The binder covered one face of the UPF0102 protein DCS67_01635 from Eubacteriales Family XII. Incertae Sedis: a helix near the N-terminus, the tail leading into it, and the neighbouring strands and loops. The starting design was a helical minibinder of 72 residues.

Target: MGVNKRTVGLFYEKEAVQHLECLGYRLITQNYWTDSGEIDLVLIKDQTLYFVEVKYRSSDAFGSPRQAITYKKKINMKKSAMHYLKANHGDYQSFSISFMGITREANRLKFDFIENIFD

Starting design: MSEAEIYLRFLREFLKDLAAGDPDAREVIEDAIIAFRDRIGSMSPEEKREARAALDAFKREYRRVKRERARQ

Modelled complex:
Amino acid sequence: MGVNKRTVGLFYEKEAVQHLECLGYRLITQNYWTDSGEIDLVLIKDQTLYFVEVKYRSSDAFGSPRQAITYKKKINMKKSAMHYLKANHGDYQSFSISFMGITREANRLKFDFIENIFD
Amino acid sequence: MSEAEIYLRFLREFLKDLAAGDPDAREVIEDAIIAFRDRIGSMSPEEKREARAALDAFKREYRRVKRERARQ
Repeated sequence: MGVNKRTVGLFYEKEAVQHLECLGYRLITQNYWTDSGEIDLVLIKDQTLYFVEVKYRSSDAFGSPRQAITYKKKINMKKSAMHYLKANHGDYQSFSISFMGITREANRLKFDFIENIFD
Repeated sequence: MSEAEIYLRFLREFLKDLAAGDPDAREVIEDAIIAFRDRIGSMSPEEKREARAALDAFKREYRRVKRERARQ
């Protein structure tokens, strides 16, 4: 009984990928597993790797994804990103730890993409 | 599998969650309907007709399930 969280997550991740691809990002991999946790999306644009956590809310009242992120989650994302970088030597110049927040405003989905959440 | 079939699979899974009383299912279904409708707008005329008919059929079933839940 209850919500199938995996299927719900896959839906919103699909919407996030579609949105970002329309903006010129290219998906490299999804659901990258490490000992420090899972990275929802890894994308590339203009020689920058983007490690993205996708968040959606059951309520319209919440602010940006940055406000929803604990210090520990930020550290774990960085560790998982470093794991990816060590395992995947590529021709990239920089990387970003980022969030994608998906909410509904009236009759539209709203996408809030926040880059470099460590800054 | 077509893009329309992908959205319909998600919608059917979420409808099962709603029928089972999941408190978040309705909001997820509404988001998925919005997303599917937007995707339909970029389809060819023939694909658009088929996808819109399928979405309309889903909406009828969705309304039925919502009414049943509201009686509880």

All structures here were computed, and every reported effect reflects a predicted interface rather than a measurement.

The binder's first helix laid Tyr7, Phe10 and Phe14 around the target's Phe11, while its Glu3 formed a salt bridge with target Lys14. From the second helix, Val28, Ala32 and Ala35 met the same target helix, and Asp31 and Ile34 reached the strands and loop around target Arg104. This design was the first running best.

Round 1 introduced E13R and V65L, and predicted binding to the target deteriorated. The binder's Glu13 had only grazed target Thr7, and Arg13 grazed Thr7 and Asn4. Position 65 stayed off the interface. Binder Phe10 lost its contact with target Leu10, but these small shifts did not clearly explain the decline.

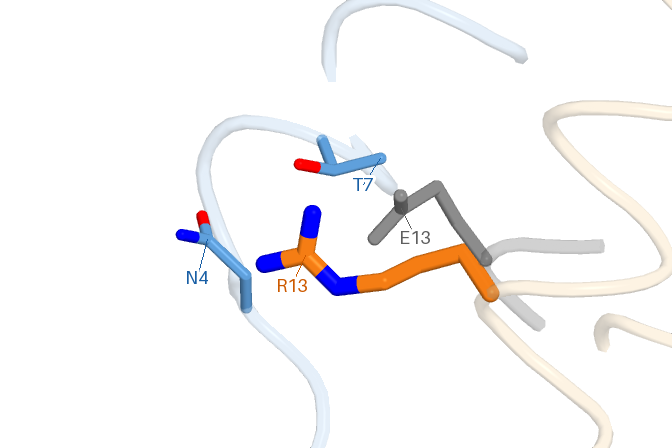
E13R near target Asn4 and Thr7, with the old side chain gray, the new one orange and target residues blue, as in all close-ups. Each close-up shows one of several predicted models, with close polar atoms joined by dashes; the discussion ignores those that don't recur across predictions.

After F10L and V28G in round 2, the interface was plausibly far less stable. The binder's Phe10 had rested against target Thr7, Leu10 and Phe11, and its Val28 against Val8 and Tyr12. The variant could not be placed reliably. Both mutations removed nonpolar surface, and glycine also tends to loosen a helix, so either could have been responsible.

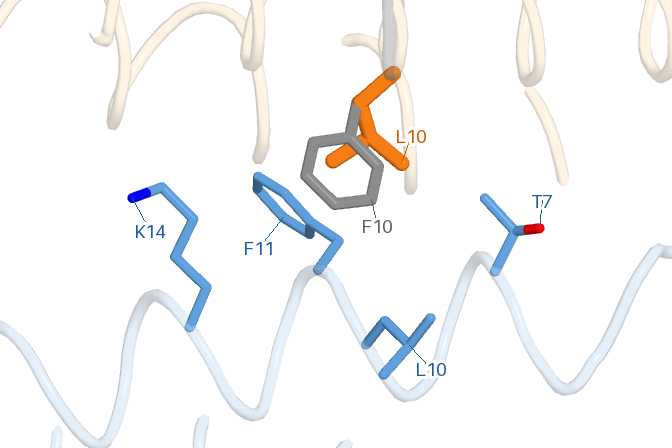
F10L, overlaid on the earlier pose, with target Thr7, Leu10, Phe11 and Lys14.

Under F14W and A32E in round 3, predicted affinity went down sharply, and no dependable complex emerged. Binder Phe14 had fitted against target Thr7, Val8 and Phe11, with binder Ala32 also touching Phe11. Tryptophan may have been too bulky, and glutamate would have brought a charge up to an aromatic surface.

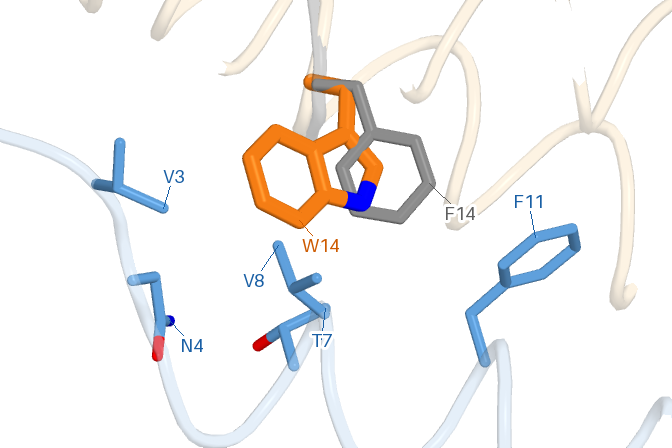
F14W, overlaid on the earlier pose, with target Thr7, Val8 and Phe11.

Round 4 paired A20V with R39H, and the computed call was much worse. The binder's Ala20 had only brushed target Met1, whereas its Arg39 had hydrogen-bonded to target Gln18. Histidine may have been too short to keep that bond, but with the binding mode now uncertain, the size of the loss went unexplained.

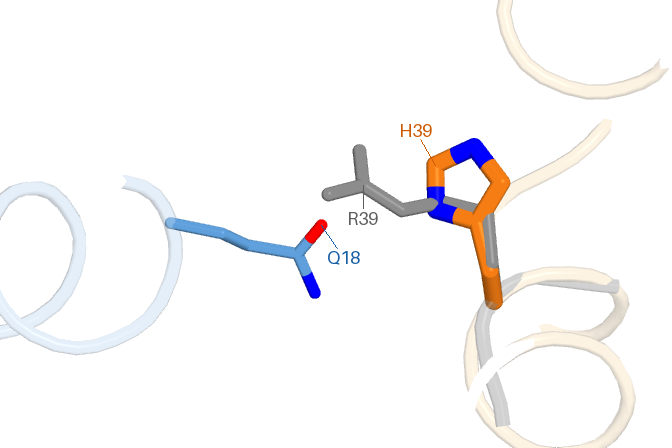
R39H, overlaid on the earlier pose, with target Gln18.

The binder with F10I and F14I, in round 5, was predicted to underperform the running best by a wide margin. Both original rings had touched target Thr7 and Phe11, and the variant found no convincing placement. Isoleucine is also hydrophobic, so the pair suggested that side-chain size and shape mattered here too.

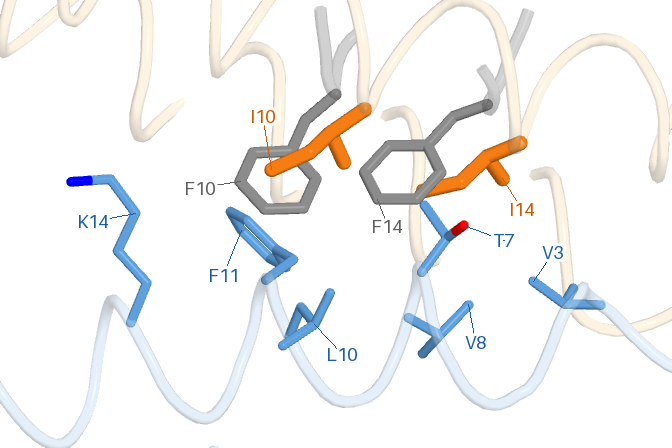
F10I and F14I with target Thr7, Val8, Leu10 and Phe11.

For the D24N and A32V variant of round 6, binding probably persisted about unchanged. Binder Asp24 had lightly touched target Val3 and Ser58, and Asn24 made no lasting contact. Val32 met target Phe11 just as alanine had, suggesting room for a slightly larger nonpolar group. Neither mutation was kept.

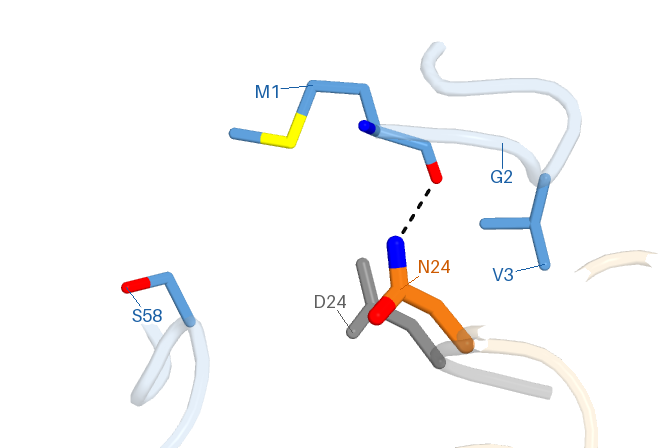
D24N near target Met1, Val3 and Ser58.

With F14Y and D22L in round 7, the modelled interface was far less stable and its geometry unresolved. The binder's loop residue Asp22 had hydrogen-bonded to the backbone of target Val3, which a leucine side chain cannot do. Tyrosine at binder position 14 would have added a hydroxyl near target Val8 and Phe11, perhaps without a partner.

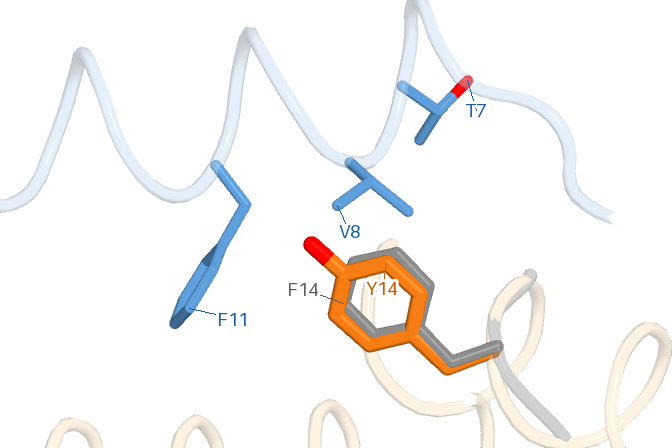
F14Y, overlaid on the earlier pose, with target Thr7, Val8 and Phe11.

Under E3A and V28G in round 8, expected affinity fell steeply. Alanine could not form binder Glu3's salt bridge to target Lys14, and glycine had no side chain to offer target Val8 and Tyr12. As with the earlier Gly28 variant, no trustworthy arrangement was found, though the second mutation again clouded the cause.

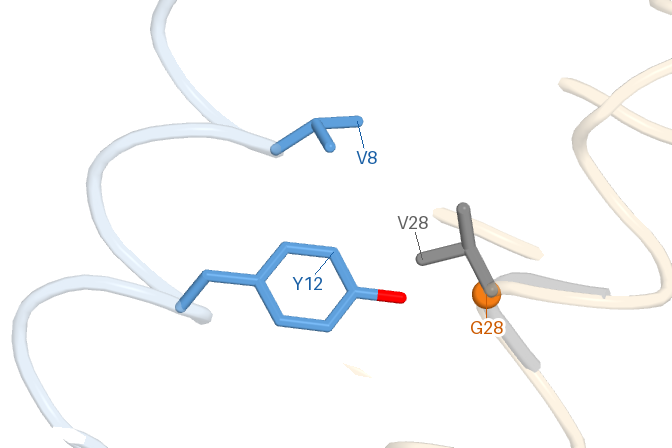
V28G, overlaid on the earlier pose, with target Val8 and Tyr12.

Round 9 combined F10L with I34D, and the predicted call was worse. The binder moved to a different pose, in which its Leu10 lay against target Met82 and Phe95. Binder Ile34 had leaned on target Arg104, Asn107 and Arg108, but Asp34 held no regular contact. Those arginines may have offered their nonpolar stems more readily than their charges.

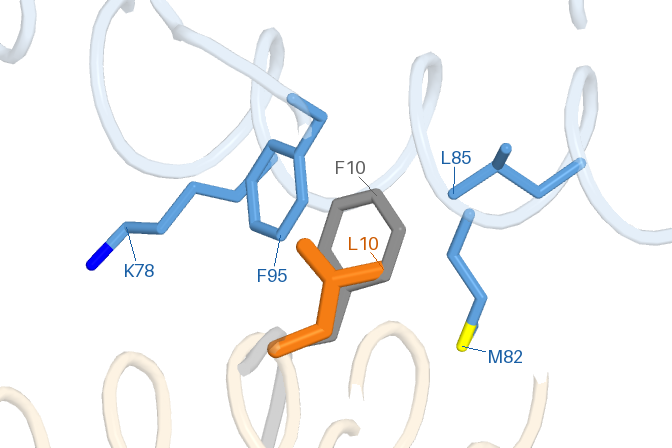
F10L, with the old binder overlaid on the variant's pose, beside target Lys78, Met82, Leu85 and Phe95.

In round 10, the binder with E3K and F14Y was predicted to fall far short of the running best, and it could not be positioned with any certainty. Binder Lys3 would have faced target Lys14, turning attraction into repulsion. Tyrosine at binder position 14 had now appeared in two poor variants, each time alongside another suspect mutation.

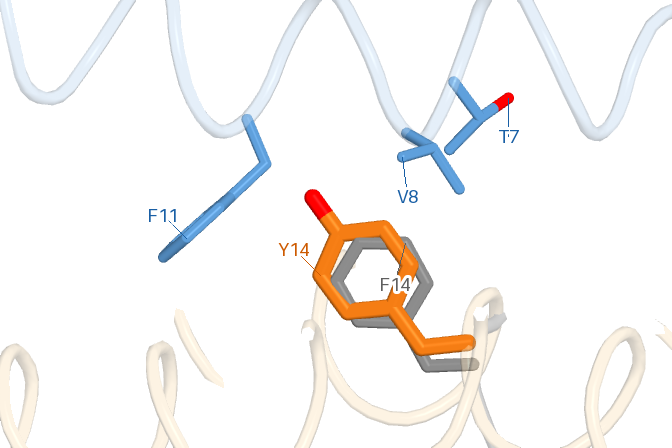
F14Y with target Thr7, Val8 and Phe11.

For the F10K and V28G variant of round 11, binding probably deteriorated greatly. Lysine put a charge where the binder's ring had covered target Leu10 and Phe11, and glycine again gave up the contact with target Val8 and Tyr12. The complex was too uncertain to show new contacts.

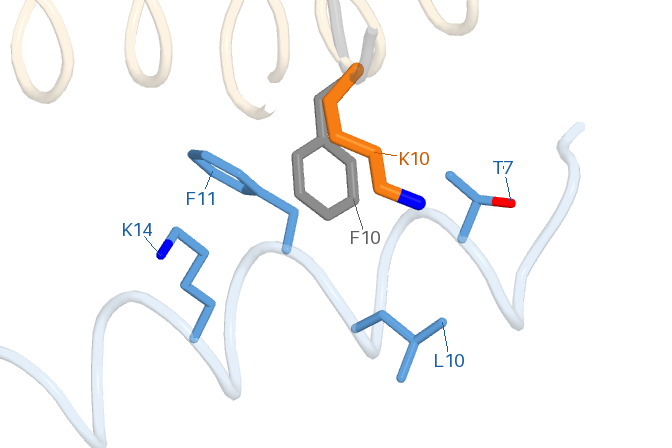
F10K, overlaid on the earlier pose, with target Thr7, Leu10, Phe11 and Lys14.

After F14N and I34G in round 12, the interface was plausibly much less stable, with no credible bound structure. The mutations stripped hydrophobic bulk from both binder helices, one facing target Val8 and Phe11, the other facing Arg104, Asn107 and Arg108. Small, polar asparagine and glycine were unlikely to fill those spaces.

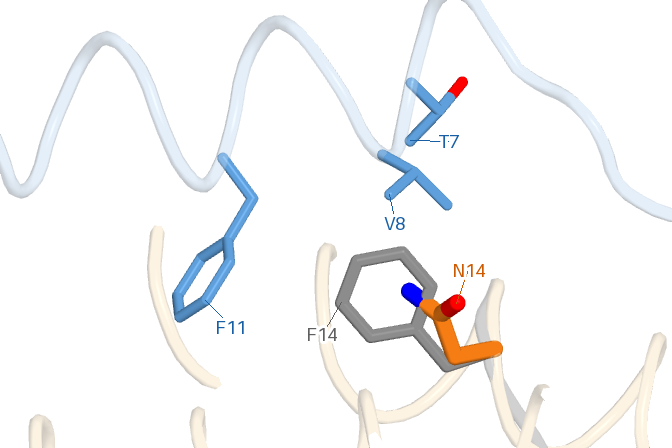
F14N, overlaid on the earlier pose, with target Thr7, Val8 and Phe11.

Under R12N and D31H in round 13, predicted affinity went up greatly. Binder position 12 stayed clear of the target before and after. Binder Asp31 had hydrogen-bonded to target Tyr12, touched Leu109 and formed a salt bridge with Arg104. His31 kept the hydrogen bond and lay against all three, trading the salt bridge for ring contact.

Nearby, binder Val28 gained target Tyr56, Ile34 gained Leu109 and Arg37 hydrogen-bonded to Asn107, while binder Glu27 lost its backbone bond to Arg104. A ring that could both pack and hydrogen-bond seemed the likelier source of the gain, although the mutations were not separated. This variant became the running best.

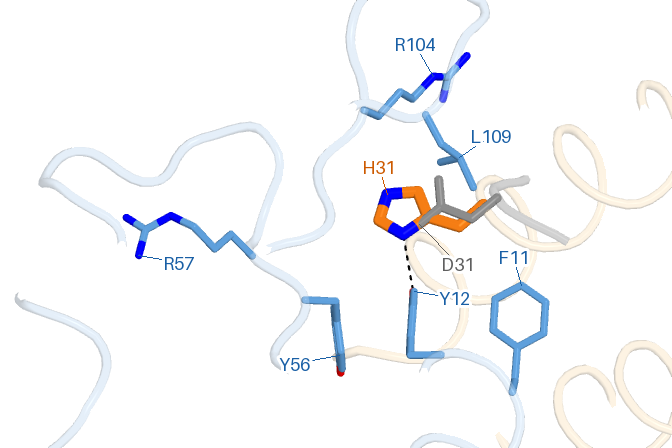
D31H among target Tyr12, Tyr56, Arg104 and Leu109.

Round 14 added D17N and D38V, and the computed call was better. Binder Asp17 had rested against target Asn4, whereas Asn17 touched Val3 and hydrogen-bonded to the Asn4 backbone. An amide can donate as well as accept hydrogen bonds, which may have suited the target's exposed tail. Binder position 38 made no sustained contact either way, and the bond from binder Arg37 to target Asn107 disappeared. Both mutations were carried into the new running best, their separate shares unknown.

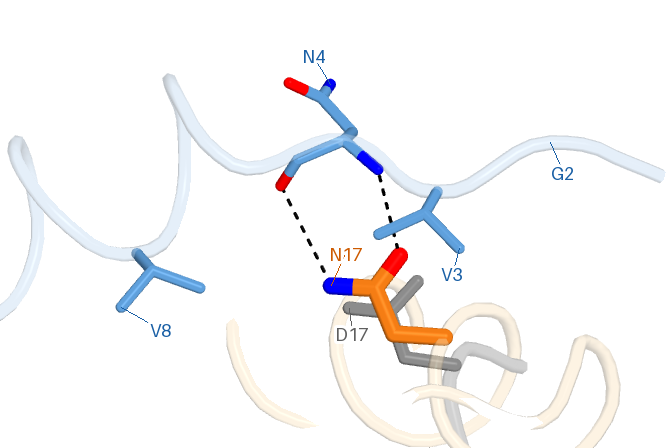
D17N beside target Gly2, Val3, Asn4 and Val8.

The binder with D22E and A35Y, in round 15, was expected to underperform the running best badly, and its placement was unreliable. By then binder Asp22 touched target Val3 and formed a salt bridge with Lys5; glutamate kept the charge but lengthened the reach. Binder Ala35 sat directly against target Phe11, where tyrosine probably lacked room.

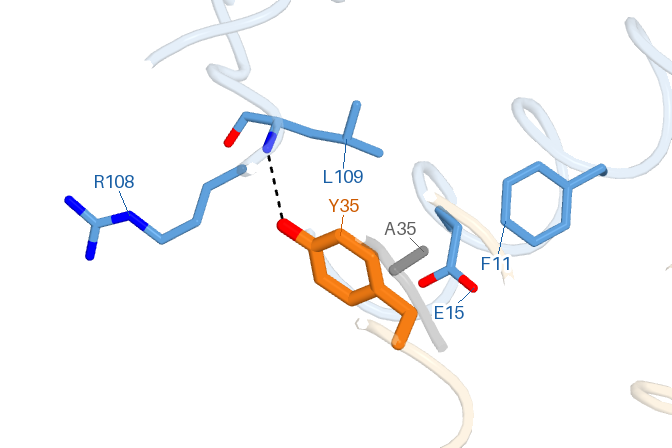
A35Y with target Phe11, Glu15, Arg108 and Leu109.

For the I6F and A35P variant of round 16, binding probably deteriorated severely. Binder Ile6 had lain along target Lys14, and Ala35 against Phe11. No clear complex was obtained. Proline interrupts helical hydrogen bonding and could have distorted the binder's second helix, though the larger ring at position 6 may also have contributed.

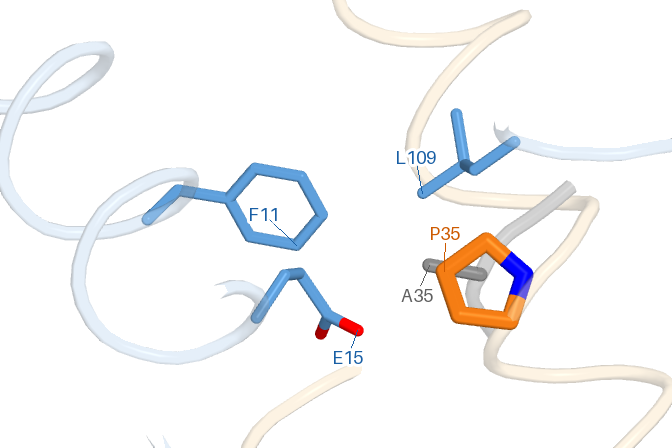
A35P with target Phe11, Glu15 and Leu109.

With E3P and F10Q in round 17, the modelled interface was far less stable. Binder Pro3 lost the salt bridge to target Lys14. Gln10 still reached target Phe11 and Lys14, but not Thr7 and Leu10, which the ring had also covered. Binder Tyr7 exchanged its packing against Phe11 and Lys14 for hydrogen bonds to Lys14 and Gln18, and binder Val28 gained Phe11 while losing Tyr56. The added polar contacts apparently did not make up for the losses.

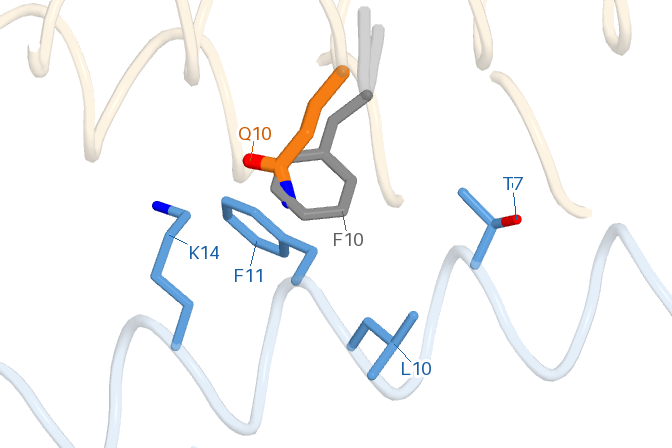
F10Q with target Thr7, Leu10, Phe11 and Lys14.

Under H31D and I34E in round 18, predicted affinity dropped heavily, leaving no well-defined binding mode. The first mutation took the binder's ring away from target Tyr12, Arg104 and Leu109. The second put an acid where isoleucine had met Arg104, Asn107 and Arg108. Since the starting design had held its pose with Asp31, Glu34 probably added to the damage, despite the positive charges nearby.

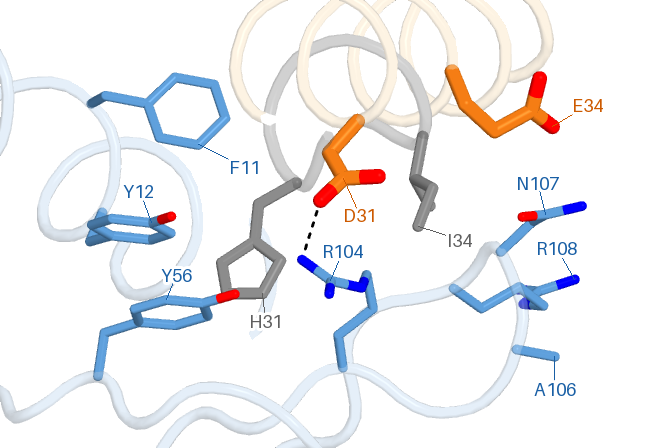
H31D and I34E with target Tyr12, Arg104, Asn107 and Arg108.

Round 19 brought I6F and E13K, and the predicted call was much worse. Binder Phe6 touched target Phe11 as well as Lys14, and Lys13 touched Thr7 as glutamate had. Elsewhere, binder Phe10 lost target Leu10, Phe14 lost Phe11 and Val28 lost Tyr12. The new ring may have displaced the central contacts, but a positive charge at position 13 had also accompanied the decline in round 1.

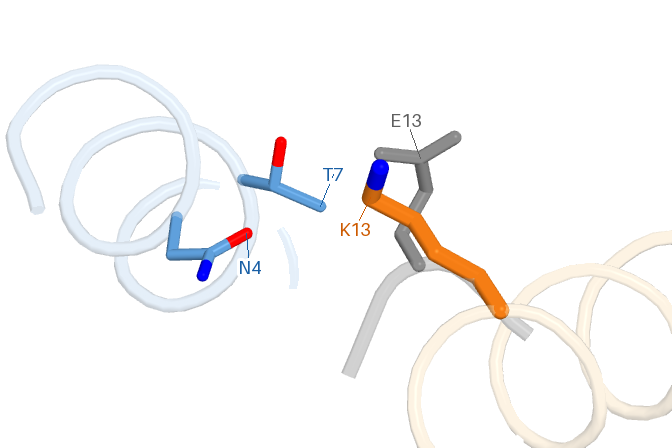
E13K near target Asn4 and Thr7.

The best design overall came from round 14 and carried R12N, D17N, D31H and D38V. It was predicted to bind far better than the start, with a confidently modelled interface.

Final design: MSEAEIYLRFLNEFLKNLAAGDPDAREVIEHAIIAFRVRIGSMSPEEKREARAALDAFKREYRRVKRERARQ

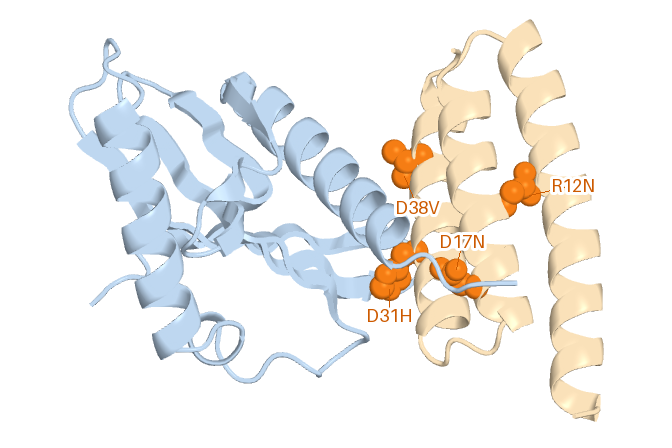
The final complex, with the target pale blue, the binder pale orange and side chains that differ from the start as orange spheres.

The predictions favored a closely fitted, largely nonpolar cover over the target's N-terminal helix, centred on its Phe11. On the binder, that meant Tyr7, phenylalanines at 10 and 14, Ile6 along target Lys14, and Val28 against target Val8, Tyr12 and Tyr56. Small side chains suited binder positions 32 and 35, with valine apparently tolerated at 32. Near target Arg104, the favored design had a hydrogen-bonding histidine at binder position 31 and a hydrophobic isoleucine at 34. Polar groups lined the rim: binder Glu3 paired with target Lys14, Asp22 and Asp24 with Lys5, Glu27 with Ser58, and Asn17 with the Asn4 backbone.

Because mutations always came in pairs, the cautions were inferences. The predictions disfavored every replacement tried for binder Phe10 or Phe14, along with glycine at 28 or 34, phenylalanine at 6, tyrosine or proline at 35, a positive charge at 13 and loss of the acid at 3. They also argued against acids at binder position 34, where the target's arginines appeared to prefer a nonpolar neighbour.